# Shaping a nanobody against a fungal methionine sulfoxide reductase

A phenylalanine sits beside a proline on a surface loop, offering a greasy foothold among charged neighbors. This is our site on the target, peptide-methionine (R)-S-oxide reductase from Ascomycota. The structures and binding outcomes here are all computer predictions, not measurements.

Target sequence: MAFPIKKSPEEWKRILCPDRYKILRKKNTEPPGSGEYDSHYPLYGFYICAGCKFPLYKAETKFKSGCGWPSFYQSIENSVKRIPDLSGGRIRTEIVCSQCGGHLGHVFKGEGFNVPTDERHCVNSLSILYKNIKD

Starting nanobody: QVQLVEYGGGSVQAGGYLRLSCVASGSIRNFILLGWYRQAPGKERELVASIIDETIFLYADSVKGRFTISRDNAKNTVYLQMNSLKPEDTAVYYCAAVRLSKNAKFYWGQGTQVTVSS

Residues are numbered sequentially along each chain, not by an antibody scheme. The nanobody's CDR1 loop covers target Phe46, Phe54 and Pro55, CDR2 meets target Lys53 and Lys131, and CDR3 reaches from target Lys58 to Glu77. Each design modifies the running best, initially the starting nanobody.

## The CDR2 and CDR3 flanks

The first design combines F57I and K105R, and the model says they greatly weaken the interface. Binder Phe57 has no stable target contact, while Lys105 lies against target Glu77. Arginine keeps the positive charge, yet the variant cannot be placed reliably, so the contacts leave the loss unexplained.

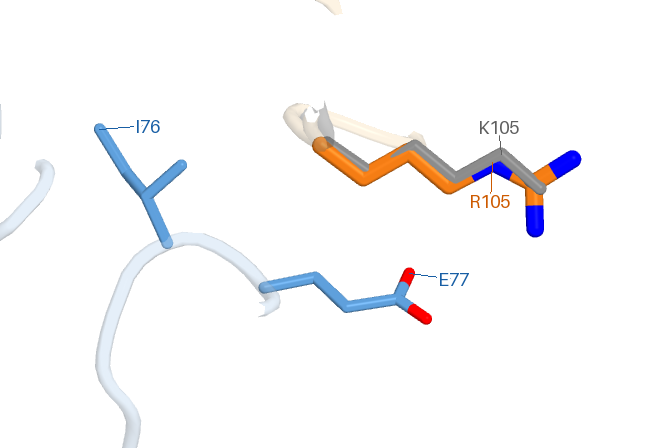
K105R beside target Ile76 and Glu77, with the old side chain gray, the new one orange and target residues blue. Throughout, dashed lines are the polar contacts of just the one model drawn; the discussion ignores those that don't recur across predictions.

Next is I56F, a large predicted regression from the running best. Binder Ile56 rests against target Lys53, whose long hydrocarbon stem can suit an aliphatic partner. With phenylalanine, no convincing binding arrangement emerges, perhaps because the ring fits poorly.

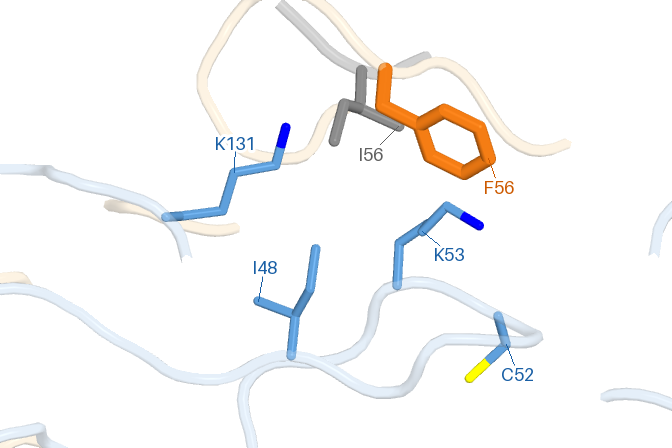
I56F near target Ile48, Cys52, Lys53 and Lys131.

The computed effect of K105V with F106V is strongly negative. These CDR3 positions originally touch target Glu77 and Phe54, respectively, and the variant finds no dependable fit. Losing either the complementary charge or the large hydrophobic ring could be responsible.

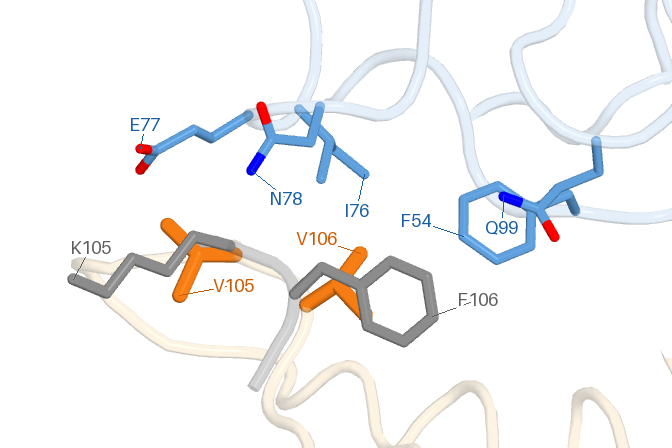
K105V and F106V with target Phe54, Glu77, Asn78 and Gln99.

Incorporating I32F and K105H is expected to reduce affinity sharply. Binder Ile32, in CDR1, nestles against target Phe46 and Pro55, where a ring may crowd it. Histidine also gives up most of the positive charge beside target Glu77. The resulting pose is uncertain, and neither change can be singled out.

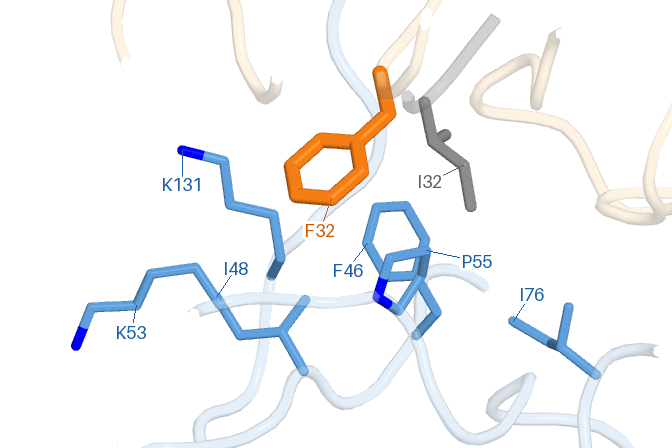
I32F near target Phe46, Ile48 and Pro55.

The model says I52R weakens the interface severely. Binder Ile52 leans on target Lys53, so arginine would bring extra length and a like charge to that spot. This may be why the variant has no clear docking position.

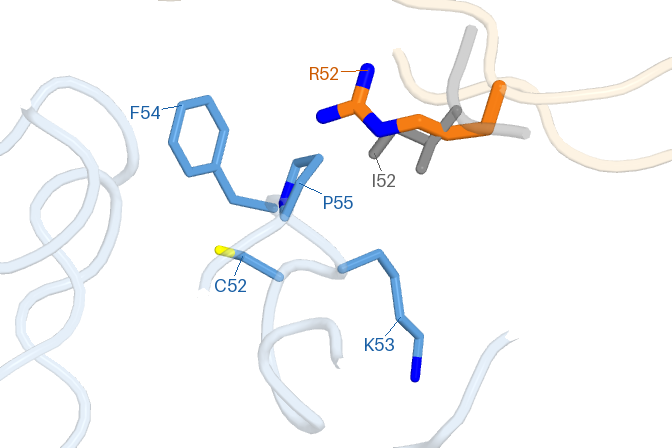
I52R laid onto the earlier design's pose, by target Cys52, Lys53, Phe54 and Pro55.

I56W is predicted to fall far behind the running best. The compact isoleucine against target Lys53 becomes a bulky indole, and no trustworthy complex results. Together with I56F, this suggests that aromatic rings suit the position poorly.

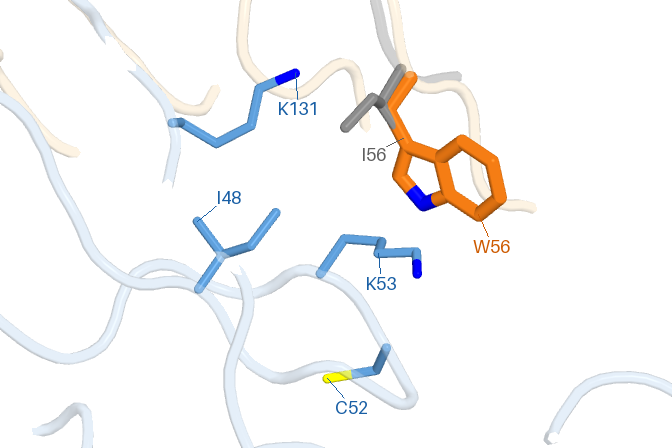
I56W near target Ile48, Cys52, Lys53 and Lys131.

For I56Q with A104V, the modelled effect on binding is strongly negative. Glutamine makes the partner of target Lys53 polar. Valine adds bulk where binder Ala104 touches target Ile76 and forms a backbone hydrogen bond with target Glu77. Either might disturb the fit, but there is no reliable pose to inspect.

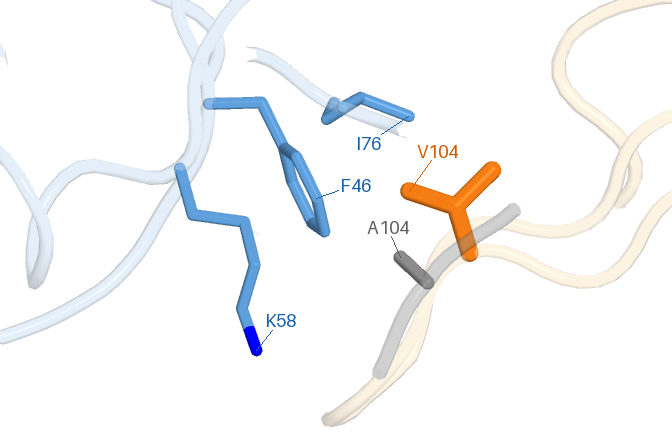
A104V with target Phe46, Lys58 and Ile76.

Incorporating T55Y and I56L is predicted to cut affinity steeply. Binder Thr55 only grazes target Lys131, and leucine merely rearranges the carbons beside target Lys53. Even so, the binder's placement becomes uncertain, possibly through tyrosine's bulk or leucine's different branching. The starting nanobody remains the running best.

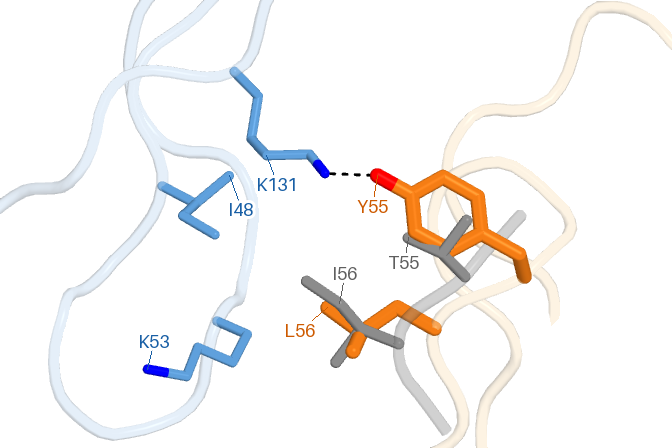
T55Y and I56L near target Ile48, Lys53 and Lys131.

## Around target Phe46 and Phe54

The model says D53Y greatly strengthens the interface. Binder Asp53 touches target Phe46 and forms a salt bridge with target Lys131. Tyrosine gives up the bridge but keeps Phe46 and reaches target Ile133, suggesting that broader hydrophobic contact pays for the loss. In the framework, binder Tyr37 releases target Pro4 and Gln99, and binder Leu47 settles against them. D53Y is carried forward.

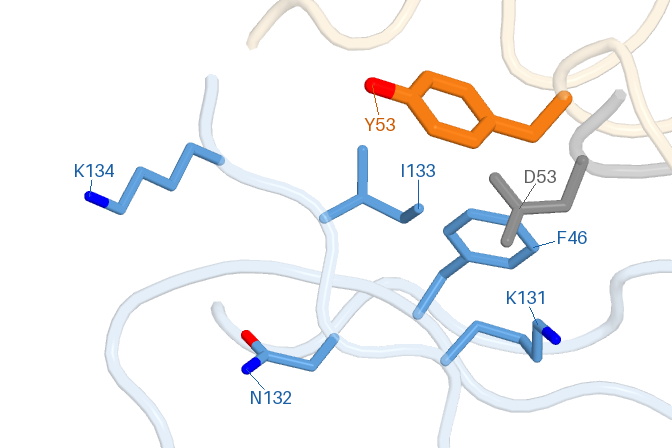
D53Y with target Phe46, Lys131 and Ile133.

N30R with L33Y is a large predicted improvement on the running best. Binder position 30 has no lasting target contact before or after, while Tyr33 covers target Phe54 and Pro55 as leucine did. The pose shifts, and binder Tyr37 regains target Pro4 and its hydrogen bond to target Gln99. A ring at 33 may match this patch better, though the pair does not isolate that effect. Both changes stay.

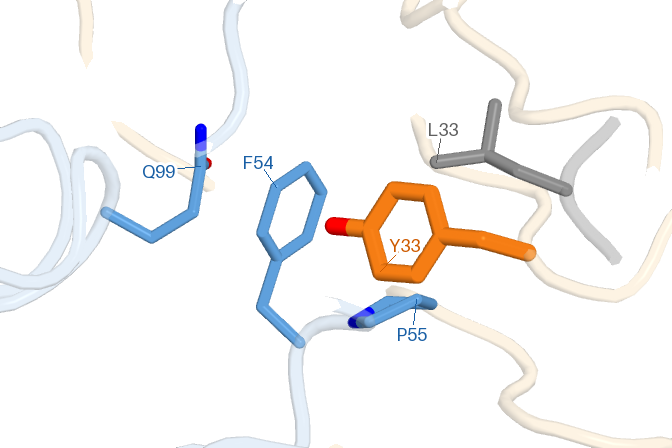
L33Y with target Phe54, Pro55 and Gln99.

The computed effect of Y33F with F106L is roughly neutral. Binder Phe33 retains target Phe54 and Pro55, so the hydroxyl looks dispensable. Binder Leu106 keeps target Phe54 and a backbone hydrogen bond to Glu77, but loses Asn78 and Gln99. The salt bridge from binder Lys105 to target Glu77 also goes. Neither change is kept.

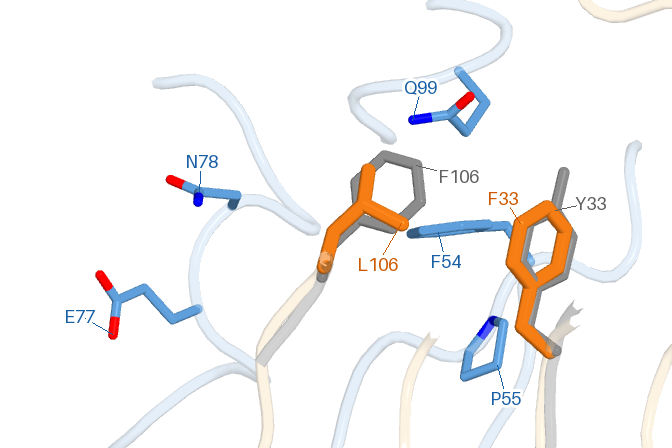
Y33F and F106L among target Phe54, Pro55, Glu77, Asn78 and Gln99.

Incorporating R30L is expected to leave affinity about the same. Neither side chain holds the target steadily, which hints that Tyr33 mattered more in the earlier pair. The running best keeps Arg30.

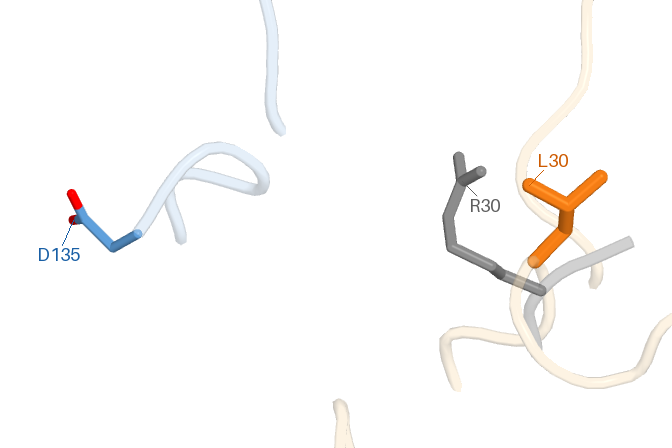
R30L near target Asp135.

The model says Y33F with Y53G weakens the interface greatly. Binder Phe33 preserves its contacts, but Gly53 abandons target Phe46 and Ile133, and CDR3 loses a salt bridge and a backbone hydrogen bond to target Glu77. Since Y33F was tolerated alongside F106L, glycine is the likelier cause.

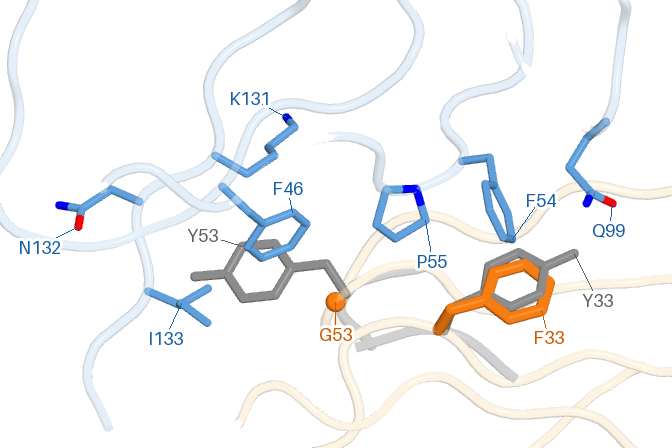
Y33F and Y53G with target Phe46, Phe54, Pro55 and Ile133.

I32P is a predicted regression from the running best. Proline still meets target Phe46 and Pro55, but contacts elsewhere reshuffle: binder Leu100 trades target Ile133 for Phe46, and binder Lys102 loses its backbone hydrogen bond to target Lys58. Proline's constrained backbone may alter how the loops sit.

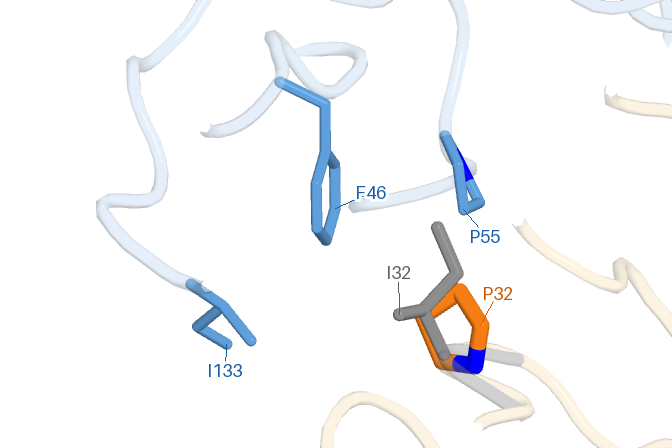
I32P with target Phe46, Pro55 and Ile133.

The modelled effect of F106H on binding is negative. Histidine keeps target Phe54 and the backbone bond to Glu77 while losing Asn78 and Gln99, and binder Lys105 loses its salt bridge. The leucine variant shed the same contacts without an overall penalty, so histidine's polarity against target Phe54 is a more plausible explanation.

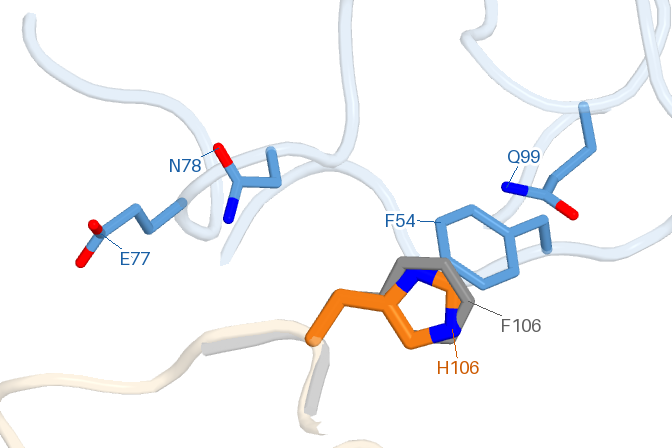
F106H with target Phe54, Glu77, Asn78 and Gln99.

Incorporating I52L and F106D is expected to reduce affinity sharply. Binder position 52 switches from target Lys53 to Ile48. Binder Asp106 hydrogen-bonds to target Asn78 but loses Phe54 and the backbone bond to Glu77. That fits a preference for hydrophobic bulk at 106, although I52L may contribute. The running best still carries N30R, L33Y and D53Y.

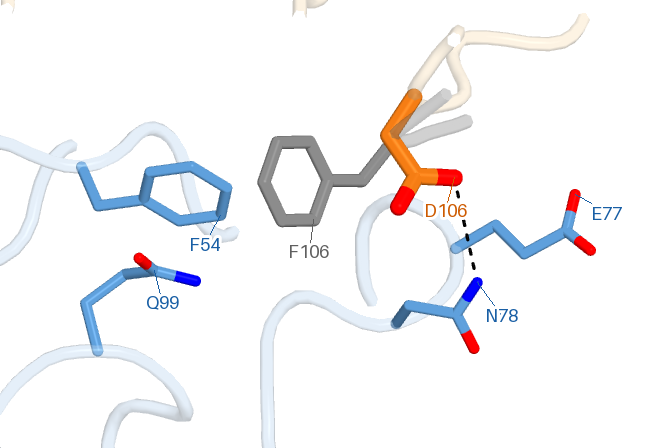
F106D with target Phe54, Glu77, Asn78 and Gln99.

## CDR3 beside target Lys58

The model says Y53D with L100Y strengthens the interface. Binder Asp53 returns, giving up target Ile133 and restoring the salt bridge to Lys131. Where binder Leu100 touched target Lys58 and Ile133, tyrosine also covers Gly45 and Phe46, and hydrogen-bonds to Glu60 and the Gly45 backbone. Aspartate was the poorer option at 53 earlier, so Tyr100 plausibly drives the gain, but it is never tested alone. Both changes are carried forward.

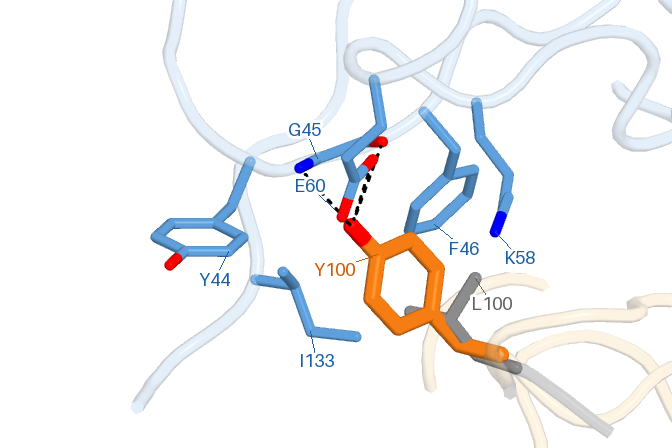
L100Y among target Gly45, Phe46, Lys58, Glu60 and Ile133.

Y100G with K102H is a large predicted regression from the running best, with no credible bound structure. Glycine removes the ring and hydroxyl that engaged the target around Phe46 and Glu60. Binder Lys102 held target Lys58 through its backbone, which histidine could in principle preserve. Losing tyrosine therefore seems the larger problem, though the changes are not separated.

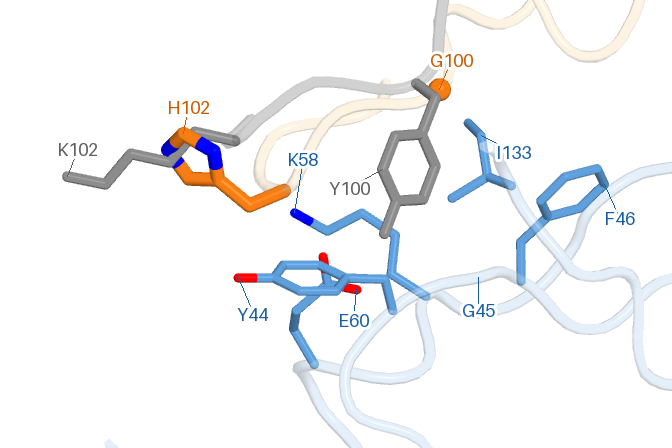
Y100G and K102H laid onto the earlier design's pose, near target Gly45, Phe46, Lys58 and Glu60.

## The whole interface

The best design overall comes from the Y53D and L100Y step. It differs from the start by N30R, L33Y and L100Y, and is predicted to bind far better, with a confidently modelled interface.

Final sequence: QVQLVEYGGGSVQAGGYLRLSCVASGSIRRFIYLGWYRQAPGKERELVASIIDETIFLYADSVKGRFTISRDNAKNTVYLQMNSLKPEDTAVYYCAAVRYSKNAKFYWGQGTQVTVSS

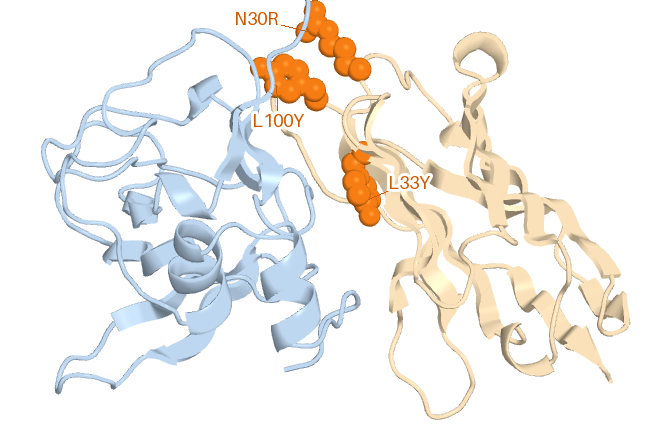
The final complex, with the target pale blue, the binder pale orange and the side chains changed by N30R, L33Y and L100Y as orange spheres.

The predictions favor hydrophobic cover over target Phe46, Phe54 and Pro55. On the binder, that means isoleucine at 32, an aromatic ring at 33, and phenylalanine, or possibly leucine, at 106. They also favor tyrosine at 100, which combines packing with hydrogen bonds. Binder position 53 appears to need a side chain that engages the target, whether tyrosine reaching Ile133 or, alongside binder Tyr100, aspartate pairing with Lys131. Position 30 seems more permissive, although its arginine pairs with target Asp135 in the final model.

The predictions also favor keeping binder Ile52 and Ile56 and, on evidence from paired changes only, Ala104 and Lys105. They argue against arginine at 52, aromatic rings at 56, proline at 32 and polar side chains at 106, and probably against glycine at 53 or 100.